# Fitting a minibinder to a PPOX class oxidoreductase

How can a small helical protein cover greasy side chains while satisfying the charges beside them? This site on a PPOX class F420-dependent oxidoreductase from Chloroflexota poses that problem, mixing aromatic and aliphatic residues with lysine, arginine and acidic groups.

Target sequence: MSGSPKPFVGLERQEYMSLTTFRKTGVPVSTPVWFAQAENRLYVLTDKKSGKVKRIRNNSAVTVAPCTSSGKLLGSAVEAQVRILPPEEESAAVRALNKKYSWKKKVFELMLVLQRSKRQNIYLEIVER

Starting 63-residue binder: MSEREIILKILFKNIDEVKKKGSEKLEIKIFIISLKIIDEVEENGDYDFSEHLILIVVDKLFD

Predicted structure:
């Protein structure tokens, strides 16, 4: 562990963050998400078909802020950059999210099955800008 | 009030009623109703919100 300050200090001990992505028009859209921090990166599991992924493909500049499960902000937004991970680079994200959410992630996956979801899971990598 | 805000209010109100009464049958009923709500949101194409609702329900199951 390096002695350098970690980015995203406001997200320590937080279960949710508000991930803000932007439409082509510049209009912000905020969505509460699970996230896991590893080293200087945040990882997010989401649906390939989601609006946030469409917006990220057009504009990878985002902000993140701690929030409640309902999306109430608990701290300041941090400017960040997002990359959609190709499948061959997903292992670090999978490990970090499994470690943080443990059985909650398994129940989440069970709910997708019960819902008969056609969701295609992808992983996002977020770094401070 | 937006449609998303109305749905969240209904979901949290139902969760609060379960906590107040503490019934196992009511918890199962809330879970089933939650799945129906999430399914309807997803059928309307709002995959950001359906994912958010699933996260809320999972969180509540471990509460």
């Amino acid at each position: 562990m390096s002695g350098s300050p970690k980015p995203f200090v406001g997200l320590e001990r937080q279960e949710y963050m508000s991930l803000t992505t932007f439409r082509k028009t510049g209009v912000p859209v905020s969505t509460p998400v699970w996230f896991a921090q590893a080293e200087n990166r945040l990882y997010v599991l989401t649906d390939k078909k989601s609006g946030k992924v469409k917006r990220i493909r057009n504009n990878s500049a985002v902000t993140v802020a701690p929030c409640t499960s309902s999306g109430k902000l608990l701290g300041s937004a941090v400017e960040a950059q997002v990359r959609i991970l190709p499948p061959e680079e997903e292992s670090a994200a999978v490990r970090a999210l499994n470690k943080k959410y443990s059985w909650k992630k398994k129940v989440f996956e069970l709910m997708l099955v019960l819902q008969r979801s056609k969701r295609q899971n992808i992983y996002l990598e977020i770094v401070e800008r | 009030m937006s449609e998303r805000e109305i749905i969240l209010k209904i979901l949290f109100k139902n969760i609060d009623e379960v906590k107040k009464k503490g019934s196992e049958k009511l918890e199962i009923k809330i879970f089933i109703i939650s799945l129906k709500i999430i399914d309807e949101v997803e059928e309307n194409g709002d995959y950001d919100f359906s994912e958010h609702l699933i996260l809320i329900v999972v969180d509540k199951l471990f509460d």

All structures and binding outcomes here are computed predictions, and none has been measured. Each variant is compared with the parent, the best design so far. Mutated residues belong to the binder, and the partners they touch belong to the target.

## F12Y and E42D

Phe12 in helix 1 rests on target Ser70, while Glu42 in helix 2 hydrogen-bonds to Gln115 near the like-charged Asp47. What is the expected effect of F12Y and E42D?

They are expected to enhance binding, and this variant becomes the parent. Tyr12 adds hydrogen bonds to Ser69 and the Ser70 backbone. Asp42 escapes the repulsion and reaches Ser117 and Arg119. Either mutation could be responsible.

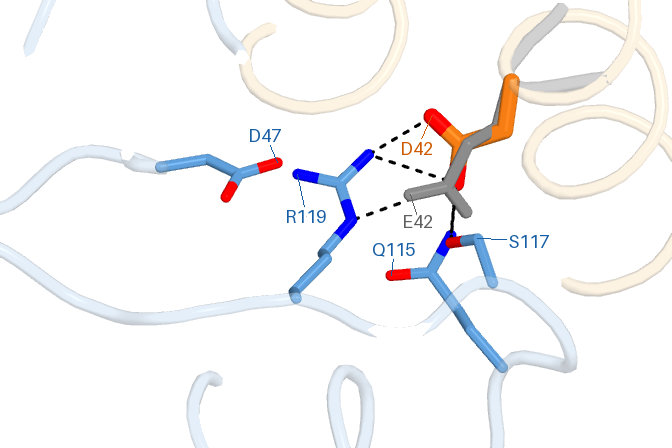
E42D, with the old side chain gray, the new one orange, and target Asp47, Gln115, Ser117 and Arg119 blue. These views use one predicted model apiece and draw its polar contacts as dashes; the discussion ignores those that don't recur across predictions.

## E51P and L55A

In helix 3, Glu51 bonds to target Thr46, Lys52 and the Asp47 backbone, and Leu55 lies against Val33, Trp34 and Phe108. How do E51P and L55A alter recognition?

Predicted recognition worsens sharply, with no reliable binding position found. Proline probably disturbs the helix while removing polar bonds, and alanine offers little packing.

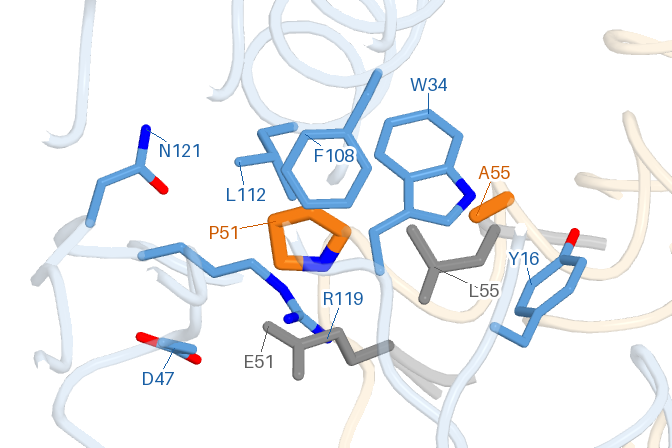
E51P and L55A laid onto the parent's pose, near target Trp34, Asp47 and Phe108.

## E51D

Would shortening Glu51, the partner of target Thr46 and Lys52, help or hurt?

It is predicted to hurt. Asp51 keeps both bonds and gains Arg119, but loses the Asp47 backbone, while binder Asp42 loses Arg119. Reach seems to matter as well as charge.

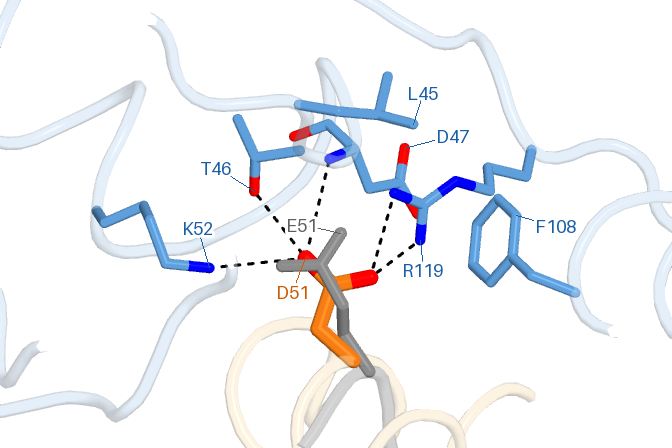
E51D beside target Thr46, Asp47, Lys52 and Arg119.

## L55Q

Leu55 covers target Val33, Trp34 and Phe108. What should L55Q do to binding?

It is expected to diminish it. Gln55 keeps the aromatic contacts but leaves Val33, and binder Phe31 loses Met111 and Leu114. Poorer hydrophobic packing may be the cost in this parent.

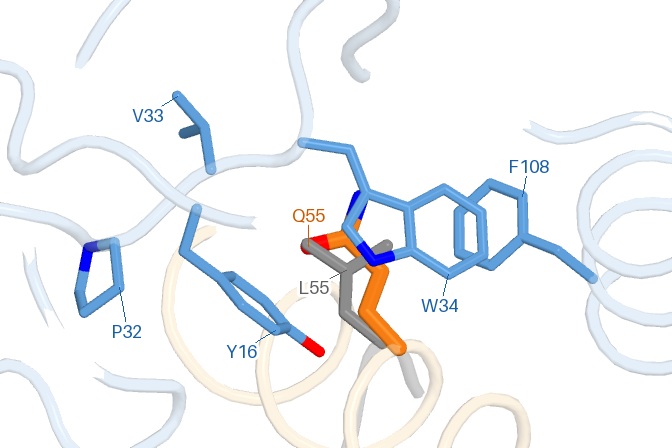
L55Q beside target Tyr16, Val33, Trp34 and Phe108.

## L35F and D42P

In helix 2, Leu35 touches target Met111 and Leu114, and Asp42 bonds to Gln115, Ser117 and Arg119. How do L35F and D42P change recognition?

It worsens in the prediction. Phe35 trades Met111 for Gln115, and Pro42 has no lasting partner. Lost polar bonds or a strained helix could explain this.

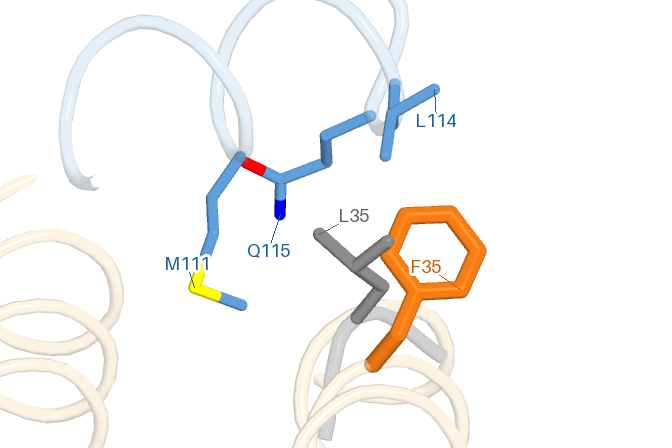
L35F beside target Met111, Leu114 and Gln115.

## I38S and L55F

Ile38 in helix 2 grazes target Met111 and Gln115, and Leu55 sits against Val33, Trp34 and Phe108. Would I38S and L55F help or hurt?

They are predicted to hurt badly. Phe55 keeps leucine's partners and Ser38 still grazes Gln115, so these contacts explain little. The ring may crowd the site, or serine may destabilise the binder.

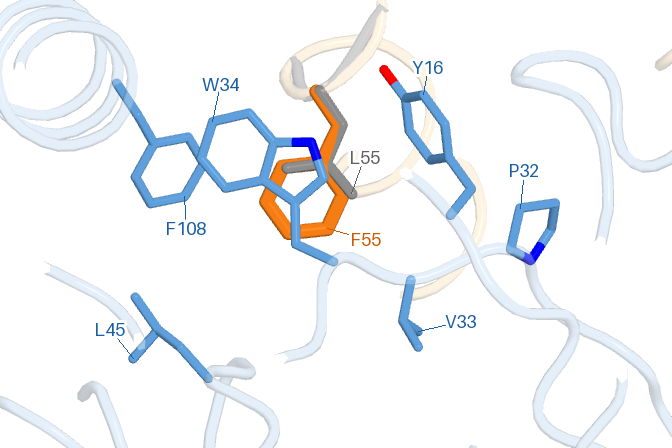
L55F beside target Val33, Trp34 and Phe108.

## E51D, L55Y, V58T and D59M

Along helix 3, Glu51 holds target Thr46 and Lys52, Leu55 and Val58 flank Trp34 and Phe108, and Asp59 bonds to Tyr16 and Lys104. What is expected of these four mutations?

Binding is expected to diminish greatly. Tyr55 reaches the Leu45 backbone and Thr58 keeps valine's neighbours, but Asp51 loses the Asp47 backbone and Met59 replaces polar bonds with packing. Those losses may outweigh the gains.

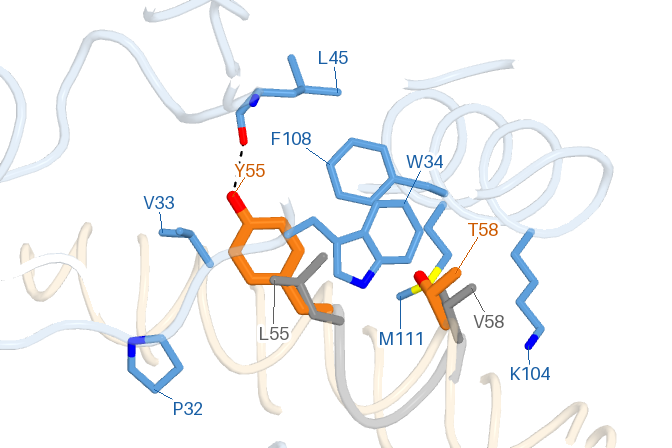
L55Y and V58T among target Trp34, Leu45, Lys104 and Phe108.

## D42R

Asp42 bonds to target Gln115, Ser117 and Arg119. How does reversing its charge alter recognition?

Predicted recognition improves, and D42R joins the parent. Arg42 lies against Gln115 and bonds to its backbone, giving up the other partners. The contacts do not explain the gain, though a positive charge may suit the nearby target Asp47.

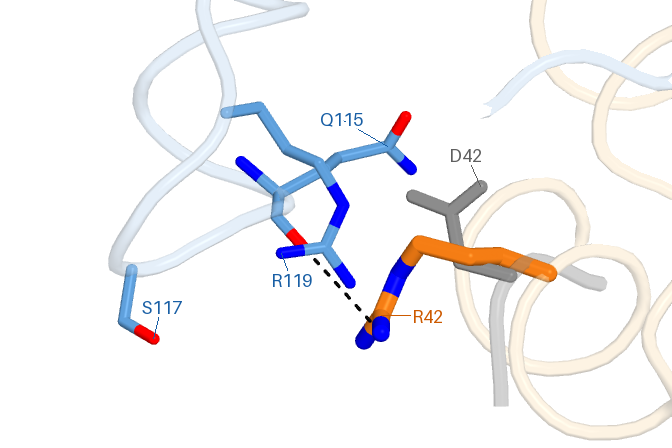
D42R beside target Gln115, Ser117 and Arg119.

## E51D, H52Q, L55M and V58T

Glu51 bonds to target Thr46 and Lys52, His52 touches Pro32, Ser69 and Ser70, and Leu55 and Val58 share Trp34 and Phe108. Would these mutations help or hurt?

Neither, really, by prediction, so the parent stays. Asp51 switches to Arg119, Gln52 loses Ser70 and Thr58 loses Phe108. Flexible Met55 spreads onto Tyr16 and Pro32, perhaps compensating.

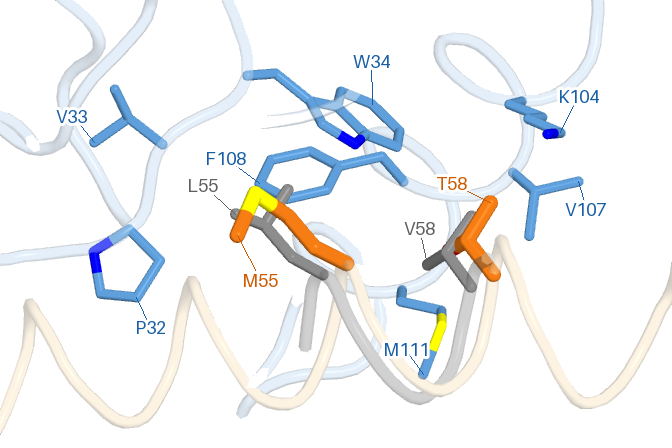
V58T and L55M among target Pro32, Trp34, Val107 and Phe108.

## Y12N, H52Q, I56Q and F62Y

Tyr12 and His52 engage target Ser69 and Ser70, Ile56 brushes Ser69, and Phe62 rests on Trp103. What effect should these replacements have?

They are expected to diminish binding greatly. Gln56 reaches both serines and Tyr62 adds Lys104, but Asn12 loses hold and Gln52 keeps only Pro32. Losing hydrogen bonds to the serine loop is a plausible cause.

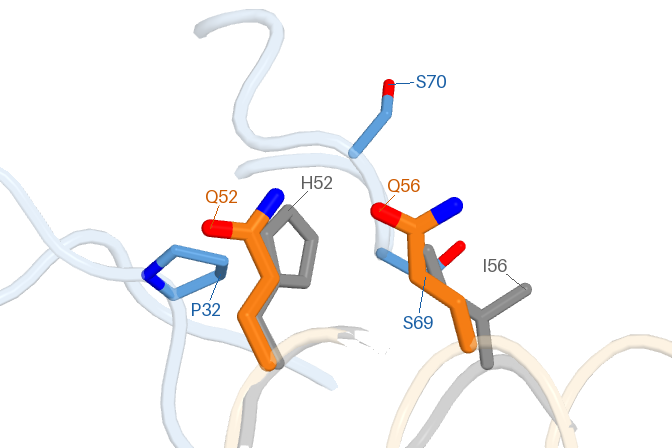
H52Q and I56Q beside target Pro32, Ser69 and Ser70.

## L55Q and D63N

Leu55 contacts target Val33, Trp34 and Phe108, and the terminal Asp63 pairs with Lys104. How do L55Q and D63N affect recognition?

Predicted recognition is about unchanged, and the parent stays. Gln55 leaves Val33 but bonds through its backbone to Tyr16, and Asn63 has no steady partner. Glutamine's effect apparently depends on the surrounding sequence.

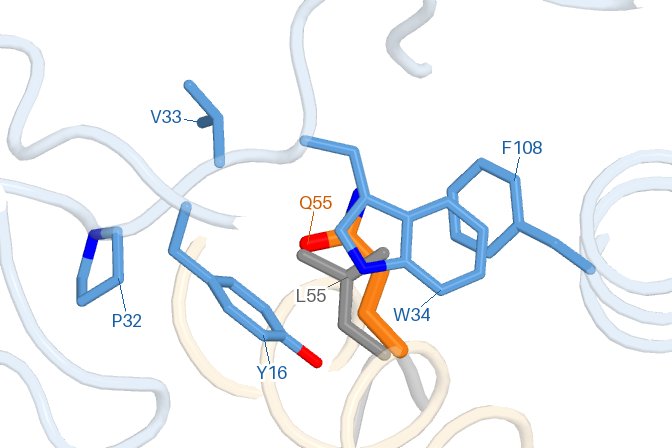
L55Q beside target Tyr16, Val33, Trp34 and Phe108.

## E51Y, V58W, D59A and D63Y

Glu51 pairs with target Lys52, Asp59 and Asp63 pair with Lys104, and Val58 nestles among Trp34, Val107 and Phe108. Would these mutations help or hurt?

They are predicted to hurt severely, leaving no credible docked arrangement. Removing acids from the lysines while adding bulky rings probably spoils both charge and shape matching.

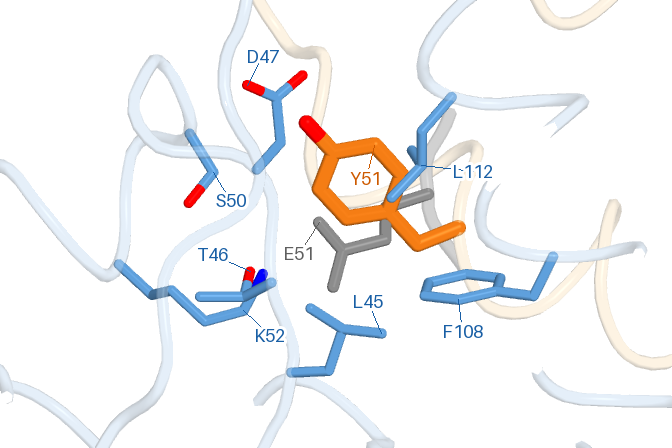
E51Y laid onto the parent's pose, near target Thr46, Asp47 and Lys52.

## E51P, I54R, V58T and F62I

Glu51 bonds to target Thr46 and Lys52, while Ile54, Val58 and Phe62 line the helix carrying Trp103, Phe108 and Met111. What is the expected effect of replacing them?

Binding is expected to fall steeply, and the binder cannot be placed with confidence. Proline may distort helix 3, and arginine brings charge to a greasy surface.

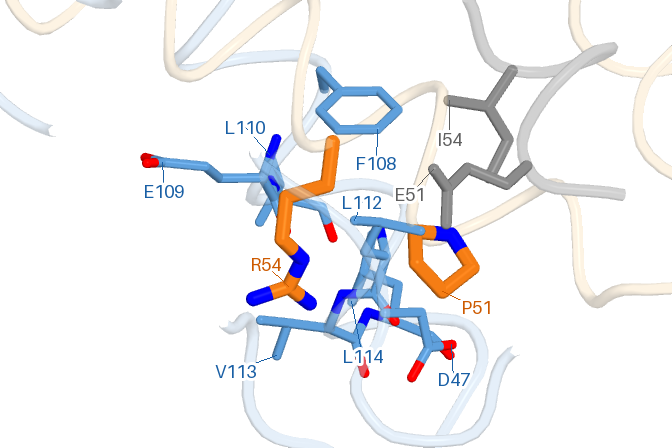
E51P and I54R laid onto the parent's pose, near target Asp47, Phe108 and Leu112.

## F31H, E51L, L55Y and D59H

Phe31 in helix 2 touches target Met111, Leu55 covers Trp34, and Glu51 and Asp59 pair with Lys52 and Lys104. How do these mutations alter recognition?

Predicted recognition worsens greatly, and the binding position is uncertain. Lost salt bridges are a likely factor, though no single mutation can be blamed.

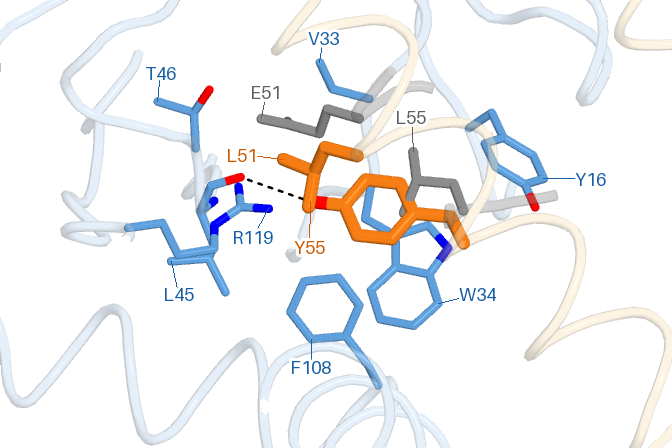
L55Y and E51L near target Trp34, Thr46, Phe108 and Arg119.

## R42I and E51D

Arg42 holds the backbone of target Gln115, and Glu51 bonds to Thr46, Lys52 and the Asp47 backbone. Would R42I and E51D help or hurt?

They are predicted to hurt. Ile42 only skims Gln115 and Ser117. Asp51 keeps the bonds and adds Arg119, but sits near Asp47's negative charge. Either change could be costly.

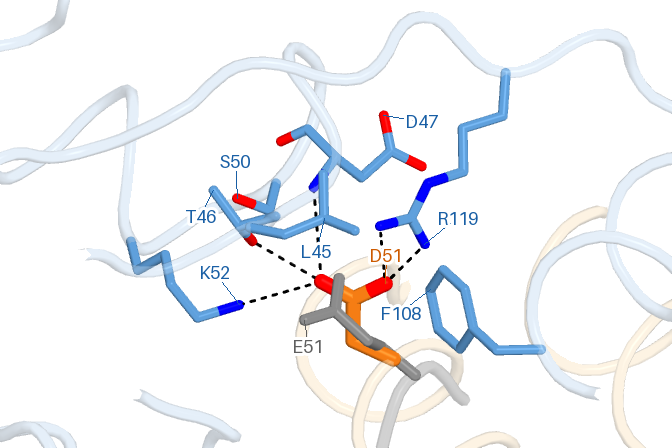
E51D beside target Thr46, Asp47, Lys52 and Arg119.

## F31D, Y47D, S50H and E51N

Phe31 touches target Met111. In helix 3, Tyr47 covers target Lys49 and Ser50, binder Ser50 bonds to Gln115, and Glu51 pairs with Lys52. What should these mutations do to binding?

They are expected to diminish it greatly. Asp31 loses contact, His50 loses the hydrogen bond, and Asn51 exchanges Thr46 and Lys52 for Arg119. The new binder Asp47 also approaches target Asp47, probably adding repulsion.

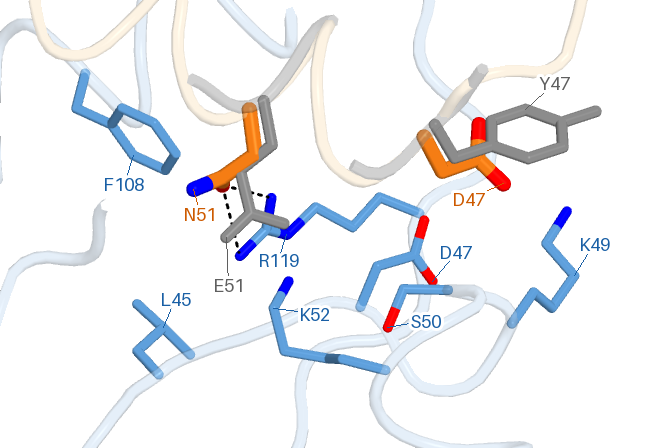
E51N and Y47D beside target Asp47, Lys49, Lys52 and Arg119.

## D39Y, I54G, L55Q and D63N

Asp39 in helix 2 grazes target Gln115, Ile54 touches Phe108 and Met111, Leu55 covers Val33, Trp34 and Phe108, and Asp63 pairs with Lys104. How do these mutations alter recognition?

Predicted recognition improves, and all four are kept. Gln55 bonds to Tyr16 and the Trp34 backbone, and Asn63 settles on Trp103, while Tyr39 and Gly54 make only glancing contact. L55Q with D63N alone is about neutral in this parent, so D39Y, I54G or both seem needed. Glycine may make room for a closer fit.

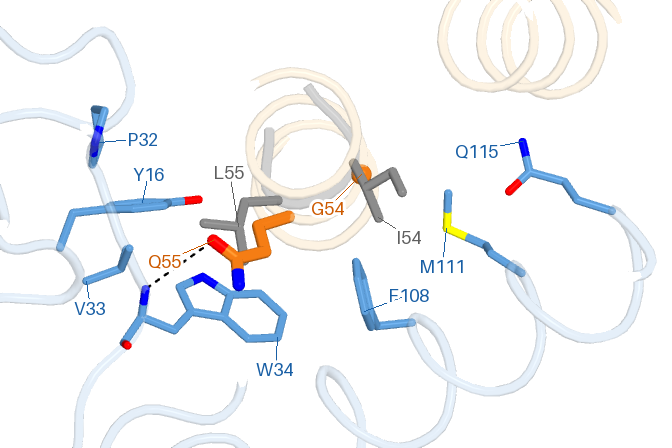
L55Q and I54G among target Tyr16, Trp34, Phe108 and Met111.

## The resulting design

This variant is the best overall, with a confidently modelled interface and far better predicted binding than the start. It carries F12Y, D39Y, E42R, I54G, L55Q and D63N.

Final sequence: MSEREIILKILYKNIDEVKKKGSEKLEIKIFIISLKIIYEVRENGDYDFSEHLGQIVVDKLFN

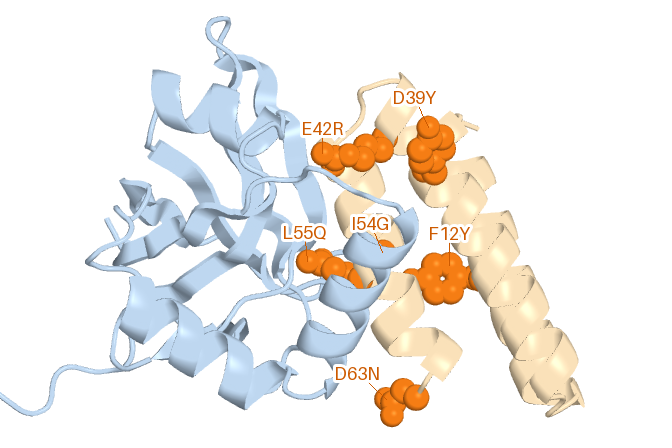
The final complex, with the target pale blue, the binder pale orange, and side chains changed from the start as orange spheres.

## What does this target want from a binder?

The predictions favor a helix 3 that matches charge to charge. Binder Asp48 meets target Lys52 and Arg55, Glu51 reaches Thr46, Lys52 and Arg119, and Asp59 serves Tyr16 and Lys104. No variant replacing Glu51 beats its parent.

They also favor hydrophobic cover, with binder Phe31 and Leu35 on target Met111 and Leu114, Val58 against Trp34 and Phe108, and Phe62 on Trp103. Position 55 suits a medium-sized side chain, either leucine or, in the final context alongside Gly54, glutamine. At the edges, binder Tyr12 and His52 hydrogen-bond to the target's serine loop, and Arg42 ends up paired with target Asp47.

Judging mostly from combined mutations, the predictions discourage proline in the contacting helices, aromatic rings at position 55, removal of the acids at 51 and 59, and extra negative charge near target Asp47.